# An antibody Fv against a Helicobacter dihydroneopterin aldolase/epimerase domain

## The starting design

The starting design was an antibody Fv, with a heavy chain (HC) and a light chain (LC), modelled against a dihydroneopterin aldolase/epimerase domain-containing protein from an unclassified Helicobacter. All structures and binding effects described here were predicted by computer, not measured in a laboratory.

Target sequence: MVFTLVIDSKLKAVIGILDSEAKPQALKLKAKIKYEYENTNKAYLNYASILRCIESRLEEGGYGLLEDALLDISRLLFIKYPSIKSLDLSLIKLEIIEGAKVGARLKIKNSELF

Starting design: VH: QVQLQQSGPGLVKPSGTLSLTCAVSGASKSIYYRESWVRQSPGRGLEWIGGINHYGKTFYSPSLKSRVTMSVDQPKNQFSLHLTSVTAADTAVYYCARDVFGVIYWGQGTLVTVSS VL: DIQLTQSPSSLSVSVGDRVTITCRASQAINFFLAWYQQKPGKAPKLLLYAADIPASGVPSRFSGSGSGTDFTLTISSLQPEDFATYYCQHDPRVSFFGGGTKVEIK

Co-folded model of the target and the binder:
Amino acid sequence: MVFTLVIDSKLKAVIGILDSEAKPQALKLKAKIKYEYENTNKAYLNYASILRCIESRLEEGGYGLLEDALLDISRLLFIKYPSIKSLDLSLIKLEIIEGAKVGARLKIKNSELF
Amino acid sequence: QVQLQQSGPGLVKPSGTLSLTCAVSGASKSIYYRESWVRQSPGRGLEWIGGINHYGKTFYSPSLKSRVTMSVDQPKNQFSLHLTSVTAADTAVYYCARDVFGVIYWGQGTLVTVSS
Amino acid sequence: DIQLTQSPSSLSVSVGDRVTITCRASQAINFFLAWYQQKPGKAPKLLLYAADIPASGVPSRFSGSGSGTDFTLTISSLQPEDFATYYCQHDPRVSFFGGGTKVEIK
């Protein structure tokens, strides 16, 4: 049976190619993660582990474009959590443009990345 | 196939500048990647020197940060290492590397000796 | 800054032995740890990334475990080609290597 894990989180990371982006900026993470649920530990998704994985990778990755961050994080999630079938991830810059929130969204299946 | 070819002098005088270049062939330009330099001194382990991503953003080892510069020459598909004010402690085999989503390609290694 | 402490610094073992190498991080690094094999005169070779995921072409006798601060590389049955030095690495924006573990023939 396929369920969707839903994450909506605010975080900070150094990301971007502009000089103004050299310090951590506020980001909104939105995720919908489709996964196969079974009565085994291998089918279980630990919500806190996945969120920490995404946050840690963003903090440490030194990404320029949001698209690169989304691709790298998606690859890592598919590898670490084999029960994941598809990812729908959004990263939104909250403060880079006054009056606007701008971001990127990646919707991808494991087969499309590997 | 992606290949990394290192070049640069194998002997540098004390207080001089160590300069190495790594030429990358067979790589796609559109893929996110990180390029790095790693060294290994005699009788010691691996030491990461620094990295540069395809946007040109640099990250350096805290212990070397004051003396190290990395740069990219995108038309030539090359990246370079400069380490200033060298001493005998900087004598090592230097490796360049390119990381493409966890697939790592290495240069052949260059022994650089700091000696009068 | 993160420091990685490997132990032991060297091992003297025989073909067929089970080998266990540990790496301890000075602070929690989730599962962002890689393992490398290096033979004399050669560049390092990636064995495992994300603590327990084998790189392409790596034999199944190599396995990894751990998260947070404590990580382990295991070789289930050592082969003659496995005599080498093994390094752990934390691979974020600023990277750090462990001190290495030399695996030698007994």
């Amino acid at each position: 049976m396929v369920f969707t894990l839903v994450i909506d989180s605010k975080l900070k990371a150094v990301i971007g190619i502009l000089d103004s982006e050299a310090k951590p900026q506020a980001l909104k993470l939105k995720a919908k993660i489709k996964y196969e649920y079974e009565n085994t530990n291998k089918a279980y998704l630990n919500y806190a582990s996945i969120l920490r994985c995404i946050e840690s990778r963003l903090e440490e990755g030194g990404y320029g474009l949001l698209e690169d961050a989304l691709l790298d994080i998606s690859r890592l999630l598919f590898i670490k959590y084999p029960s994941i079938k598809s990812l729908d991830l959004s990263l939104i810059k909250l403060e880079i443009i006054e009056g606007a929130k701008v971001g990127a969204r990646l919707k991808i299946k494991n087969s499309e990345l590997f | 196939q992606v290949q990394l070819q290192q070049s640069g002098p194998g002997l540098v005088k004390p207080s001089g500048t160590l300069s190495l270049t790594c030429a990358v062939s067979g790589a796609s330009k559109s893929i996110y990647y990180r390029e790095s330099w790693v060294r290994q001194s005699p009788g010691r382990g691996l030491e990461w020197i620094g990295g540069i991503n395809h946007y040109g953003k640099t990250f350096y080892s805290p212990s070397l940060k004051s003396r190290v510069t990395m740069s990219v020459d995108q038309p030539k598909n090359q990246f370079s290492l400069h380490l200033t004010s060298v001493t005998a402690a900087d004598t090592a085999v230097y490796y360049c590397a390119r990381d493409v989503f966890g697939v790592i390609y290495w240069g052949q290694g260059t022994l650089v000796t700091v000696s009068s | 800054d993160i420091q990685l402490t490997q132990s032991p610094s060297s091992l003297s073992v025989s073909v067929g032995d089970r080998v266990t190498i540990t790496c301890r991080a000075s602070q929690a690094i989730n599962f962002f740890l890689a393992w490398y094999q290096q033979k004399p005169g050669k560049a390092p070779k990636l064995l495992l990334y994300a603590a327990d995921i084998p790189a392409s072409g790596v034999p199944s006798r190599f396995s990894g475990s751990g998260s947070g601060t404590d990580f382990t590389l295991t070789i289930s049955s050592l082969q003659p080609e496995d005599f080498a030095t093994y390094y752990c690495q934390h691979d974020p924006r600023v990277s750090f290597f462990g001190g290495g573990t030399k695996v030698e023939i007994k």

Numbering runs sequentially along each chain, and binder residues carry an HC or LC prefix.

The Fv sat across a patch of helices and loops. HC Y55 lay against target I17, G64 and L65, HC Y32 against target Y63 and D68, and HC F101 against target D72 and R75. LC F31 and F32 covered the helical surface around target S56, R57 and L76, while LC D52 formed a salt bridge with target K80. Each mutant was built on, and compared with, the working design, meaning the top-ranked one up to that point.

## HC K57R

HC K57R ranked better and was carried forward. In CDR-H2, the lysine had only grazed target V14 and G16. The arginine hydrogen-bonded to the backbone of target G16 and L18 and rested against A22. Its broad guanidinium group probably suited the loop's exposed carbonyls better than a single amine did.

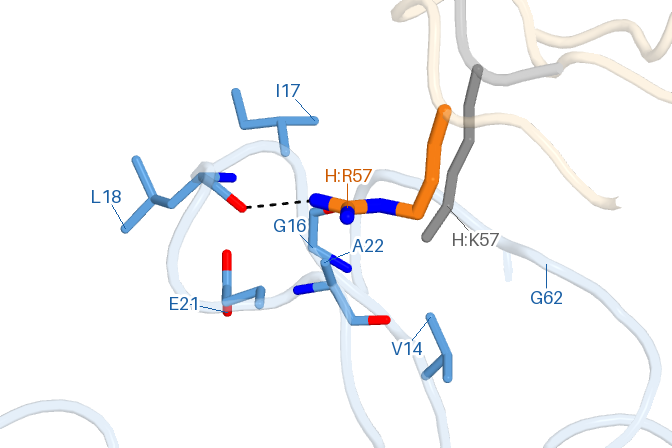
HC K57R near target G16, L18 and A22, with the old side chain gray, the new one orange and target residues blue. The close-ups each come from a single predicted structure, whose polar contacts are dashed; the text counts only contacts that most of the models share.

## LC F31D

LC F31D was computed to be strongly unfavorable and was dropped. The CDR-L1 phenylalanine had covered target C53, L76 and K80, and with aspartate the complex could not be placed reliably. In this background, a potential charge pairing apparently did not make up for losing the ring.

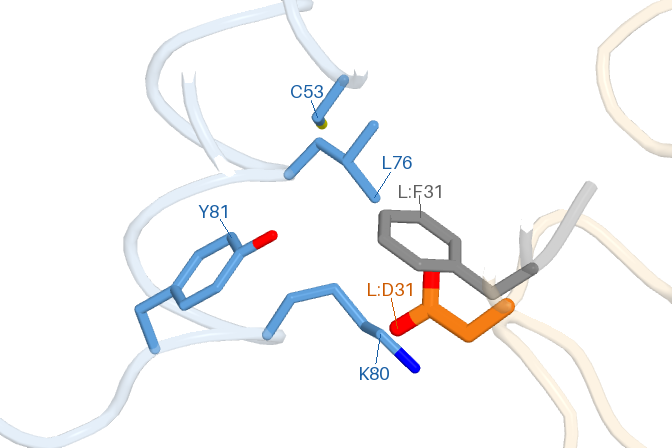
LC F31D, overlaid on the earlier pose, with target C53, L76 and K80.

## HC H54K + LC I53V

HC H54K + LC I53V was expected to help, and both swaps entered the working design. HC H54 had by now only brushed target D68, and the lysine found no steady partner. In CDR-L2, the smaller valine kept the contact with target I79 but lost that with K80. These contacts did not explain the gain, and neither swap could be credited alone.

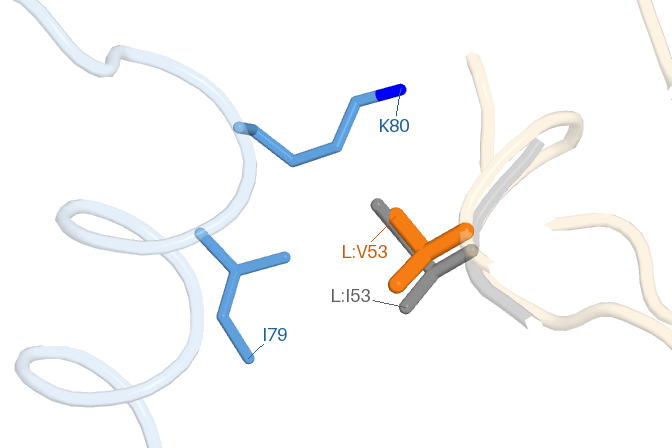
LC I53V beside target I79 and K80.

## HC F101Y

HC F101Y ranked about the same and was not kept. The CDR-H3 ring stayed against target D72 and R75, but the contact with L71 and a backbone hydrogen bond to R75 disappeared. Elsewhere, HC K54 gained a salt bridge with target D68 while HC R57 lost part of its hold on the loop, so gains and losses may have cancelled.

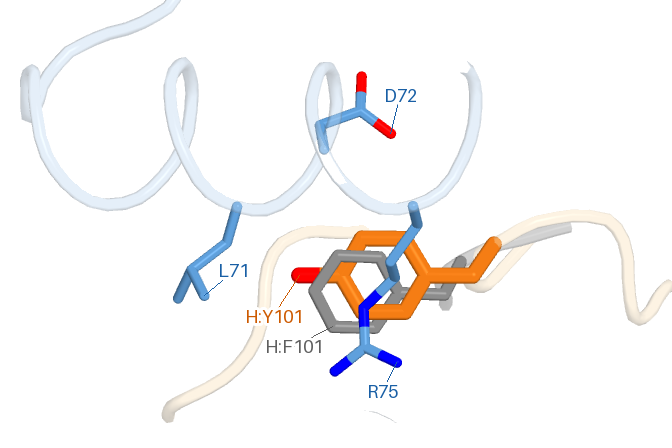
HC F101Y with target L71, D72 and R75.

## HC Y55L

HC Y55L was expected to hurt badly and was discarded. The CDR-H2 tyrosine had fitted against target I17, G64, L65 and D68, hydrogen-bonding to D68. Leucine reached only G64, and nearby HC R57 lost target L18 and A22. Hydrophobicity alone seemed insufficient at a site that used both a broad ring and a polar tip.

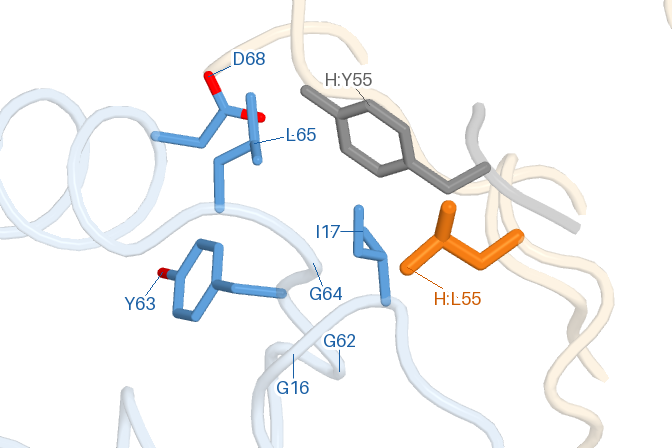
HC Y55L among target I17, G64, L65 and D68.

## HC R34K + LC D52L

HC R34K + LC D52L ranked far worse, leaving the working design unchanged. HC R34 had hydrogen-bonded to the backbone of target G61, despite lying near the like charge of target R57. LC D52 had paired with target K80. The mutant had no dependable binding arrangement. Leucine could not replace that salt bridge, but either swap might have caused the decline.

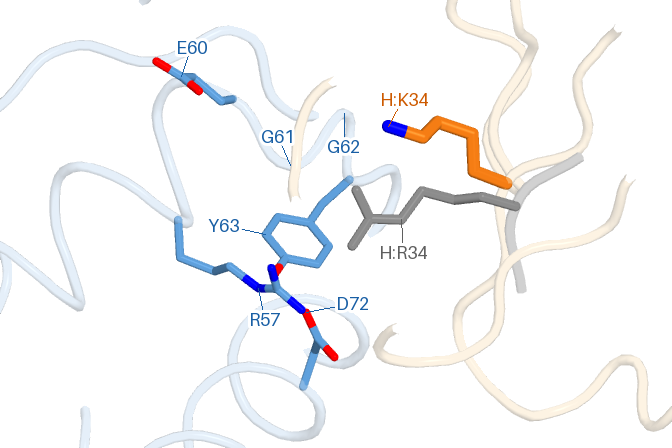
HC R34K, overlaid on the earlier pose, near target R57 and G61.

## HC R57Y

The effect of HC R57Y was computed to be very unfavorable, so arginine stayed. Tyrosine gave up the hydrogen bonds to the backbone of target G16 and L18 and lay against V14 and P24 instead. The Fv shifted, and HC Y55 lost target L65 and its hydrogen bond to D68. Together with the lysine result, this suggested that arginine's backbone bonds mattered more than bulk or charge alone.

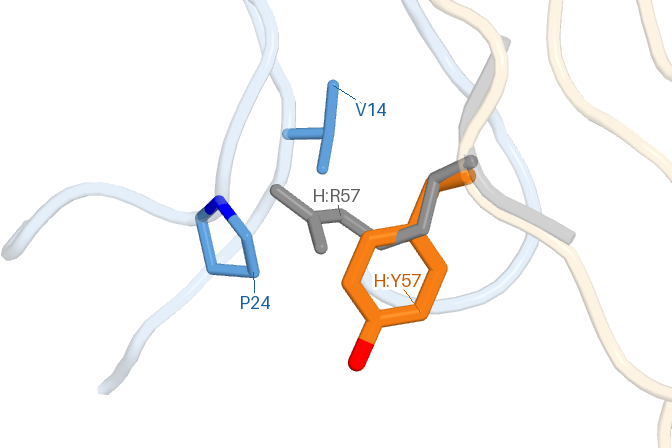
HC R57Y near target V14 and P24, with the old binder overlaid on the new pose.

## LC F31Y + LC D91Q

LC F31Y + LC D91Q ranked much worse and was set aside. LC F31 had rested on target C53, L76 and K80, while LC D91 in CDR-L3 had only skimmed target R57. The mutant's placement was too uncertain to read contacts from. A poorly accommodated hydroxyl or the loss of negative charge near target R57 could each have contributed.

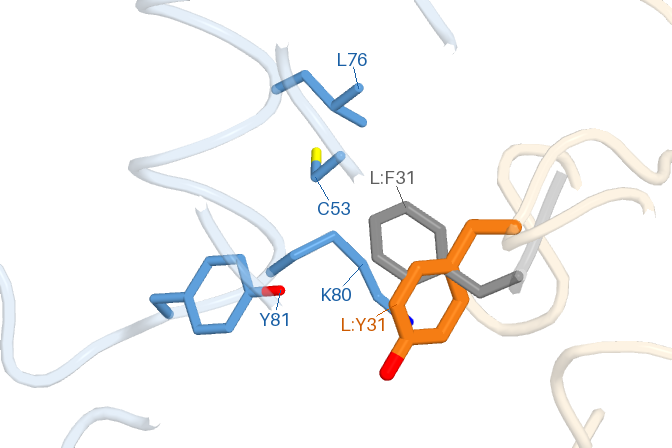
LC F31Y, overlaid on the earlier pose, with target C53, L76 and K80.

## LC V53Y

LC V53Y was computed to be roughly neutral, and valine was retained. Both side chains touched target I79, and the larger ring found no further partner, although LC R93 gained a contact with target G62. The position appeared to tolerate extra bulk without rewarding it.

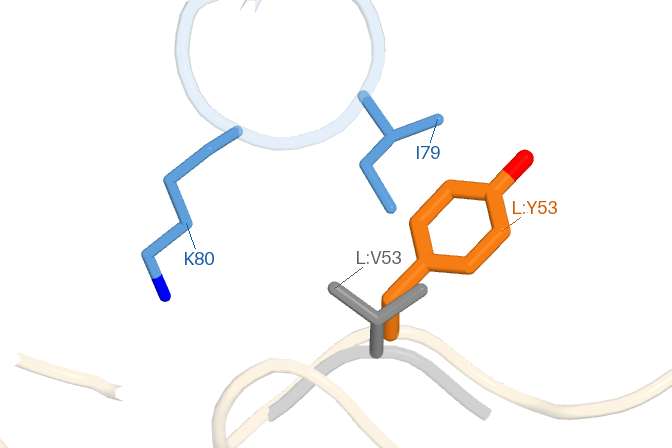
LC V53Y beside target I79 and K80.

## HC Y32N + LC F31D

HC Y32N + LC F31D was computed to be favorable and became the working design. In CDR-H1, asparagine gave up the tyrosine's contact with target Y63, stayed against D68 and added a hydrogen bond to D72. LC D31 traded the phenylalanine's nonpolar contacts for salt bridges with target R57 and K80. HC F101 also gained target L76 and I79, perhaps replacing some of the lost hydrophobic cover.

LC F31D had ranked far worse alone, so its effect seemed to depend on context. HC Y32N may have enabled it, but HC H54K and LC I53V had also arrived since, and the credit could not be divided.

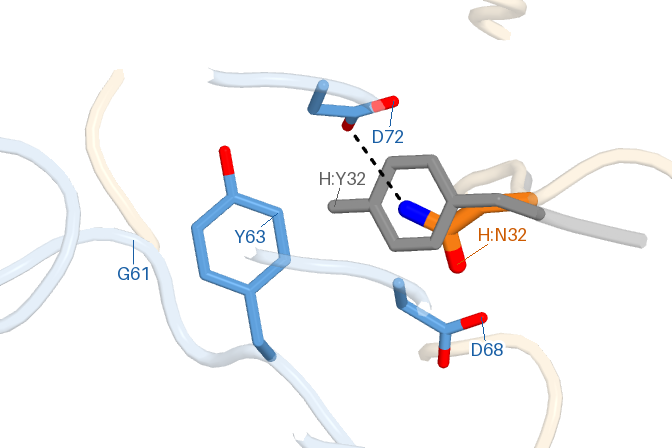
HC Y32N with target Y63, D68 and D72.

## HC F101I

HC F101I was expected to hurt and was not adopted. Phenylalanine had spanned target D72, R75, L76 and I79, whereas isoleucine touched only L76. The shorter, branched side chain probably could not cover this helix face as a ring did, and a new salt bridge between HC K54 and target D68 did not compensate.

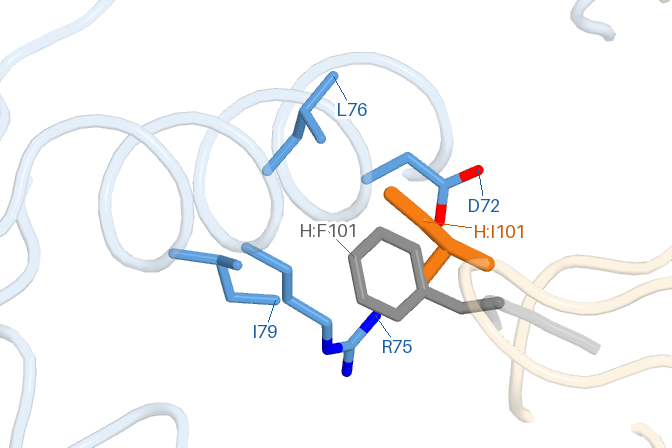
HC F101I against target D72, R75, L76 and I79.

## HC F59L + LC D31T

With HC F59L + LC D31T, the design ranked far worse, and neither swap was kept. HC F59 had lain over target G62, and LC D31 had bridged target R57 and K80. No trustworthy complex emerged. Neutral threonine could not form those salt bridges, and leucine lacked a flat face to lay over glycine, but the two effects were not separated.

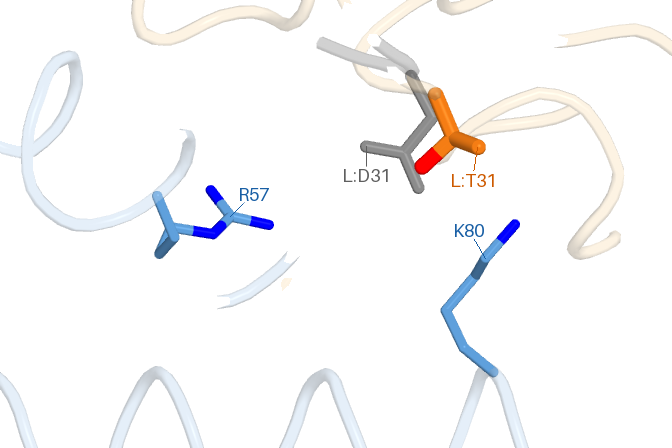
LC D31T with target R57 and K80.

## HC Y55K + LC F32P

HC Y55K + LC F32P was expected to hurt severely and was rejected. The swaps removed the HC tyrosine from its site at target I17, G64, L65 and D68, and the LC phenylalanine from target S56 and R57. The prediction settled on no reliable arrangement. Losing the tyrosine was a plausible cause, given HC Y55L, though proline may also have distorted CDR-L1.

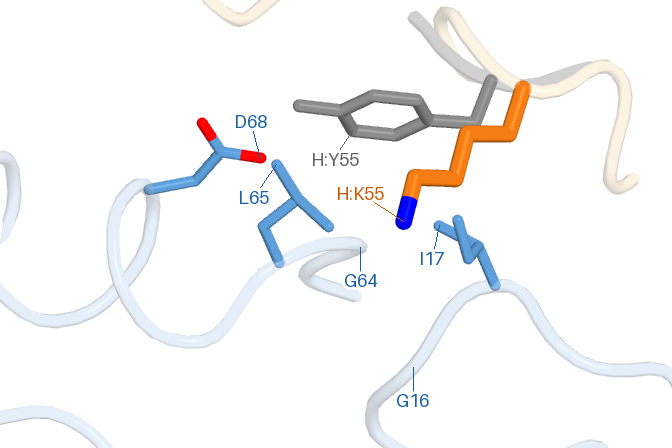
HC Y55K, overlaid on the earlier pose, among target I17, G64, L65 and D68.

## HC N53H

HC N53H was computed to be highly unfavorable, so asparagine remained. This CDR-H2 residue had hydrogen-bonded to the backbone of target G62, and with histidine the docking became uncertain. An imidazole can also form hydrogen bonds, but it may have been too bulky or wrongly angled so close to the target backbone.

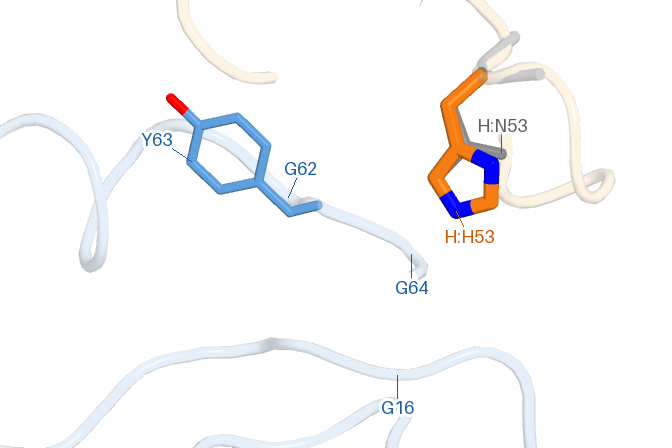
HC N53H near target G62, Y63 and G64.

## HC F101Y in the updated background

Tried on the updated working design, HC F101Y again ranked about level and was left out. Tyrosine kept target D72 and R75 but lost L76 and I79, and HC N32 lost its hydrogen bond to target D72. These losses had little effect on the ranking. Set beside isoleucine, the result suggested that a ring over target D72 and R75 was the useful feature.

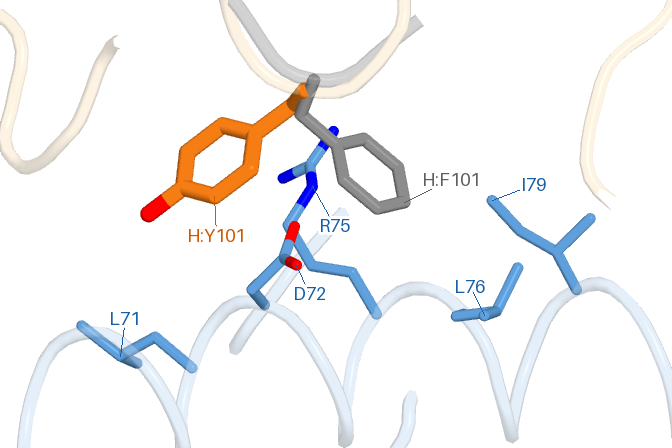
HC F101Y with target D72, R75, L76 and I79.

## LC F32L

LC F32L ranked better and was taken into the working design. Leucine preserved the phenylalanine's contacts with target S56 and R57 and added one with E60. A smaller, branched side chain may have settled more closely along this helix, which evidently did not require a ring here.

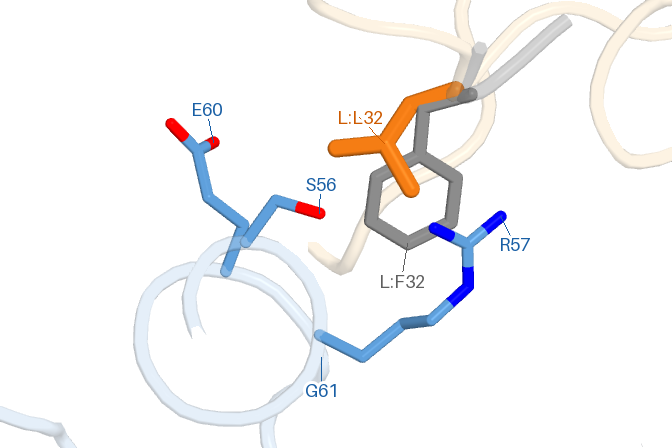
LC F32L against target S56, R57 and E60.

## LC R93N

LC R93N was expected to make little difference and was not carried forward. The CDR-L3 arginine had touched target V14, E60 and G62 and hydrogen-bonded to the E59 backbone. Asparagine retained only E60, adding a hydrogen bond to its backbone. The main-chain hydrogen bond between LC position 93 and target E60 survived, and may have mattered more than side-chain length or charge.

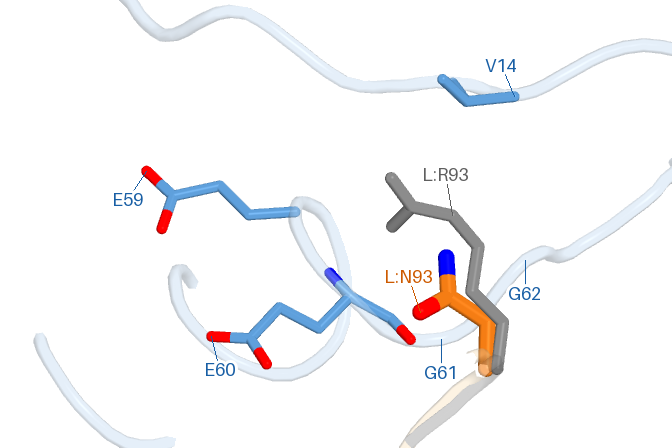
LC R93N near target V14, E59, E60 and G62.

## HC N32G + HC Y55D

HC N32G + HC Y55D ranked much worse, and the working design stood. Glycine lost the hydrogen bond to target D72 and hardly reached D68. Aspartate touched target I17 and hydrogen-bonded to the G64 backbone, but lost the tyrosine's contacts with L65 and D68. It may also have been repelled by target D68, although the swaps were not tested separately.

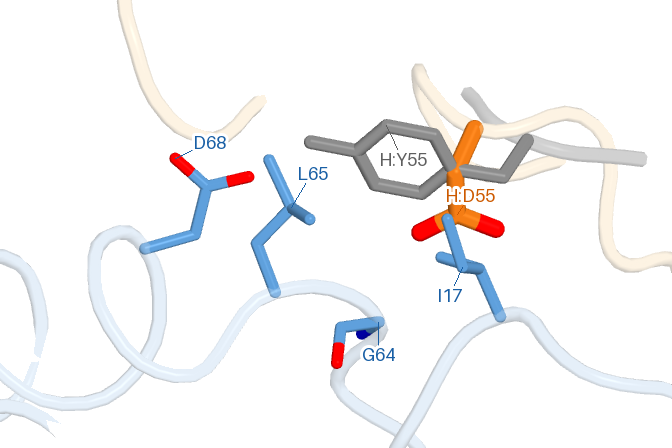
HC Y55D among target I17, G64, L65 and D68.

## The final design

The top-ranked design overall was the one completed by LC F32L. It carried HC Y32N + HC H54K + HC K57R + LC F31D + LC F32L + LC I53V, ranked far better than the start and had a confidently predicted interface.

Final design: VH: QVQLQQSGPGLVKPSGTLSLTCAVSGASKSINYRESWVRQSPGRGLEWIGGINKYGRTFYSPSLKSRVTMSVDQPKNQFSLHLTSVTAADTAVYYCARDVFGVIYWGQGTLVTVSS VL: DIQLTQSPSSLSVSVGDRVTITCRASQAINDLLAWYQQKPGKAPKLLLYAADVPASGVPSRFSGSGSGTDFTLTISSLQPEDFATYYCQHDPRVSFFGGGTKVEIK

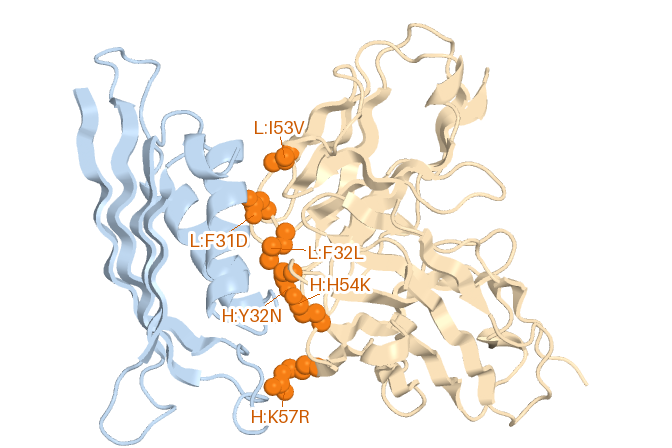
The final complex, with the target pale blue, the binder pale orange and side chains that differ from the start as orange spheres.

## What this target wants from a binder

Along the target's loops, the predictions favored tyrosine at HC 55 to cover target I17, G64 and L65 and bond to D68, arginine at HC 57 for the backbone of target G16 and L18, and a compact asparagine at HC 53 for that of target G62. Single swaps supported each of these choices.

On the helices, they favored an aromatic ring at HC 101 over target D72 and R75, and leucine over phenylalanine at LC 32. Aspartate at LC 31, facing target R57 and K80, was favored only in a background that included asparagine at HC 32, facing target D72. LC D52, HC R34 and HC F59 looked worth preserving, though they were changed only in double mutants. LC 53 and LC 93 tolerated quite different side chains.

The predictions argued against replacing HC Y55, putting tyrosine at HC 57 or histidine at HC 53, trading the HC 101 ring for isoleucine, and introducing LC D31 without its accompanying swaps.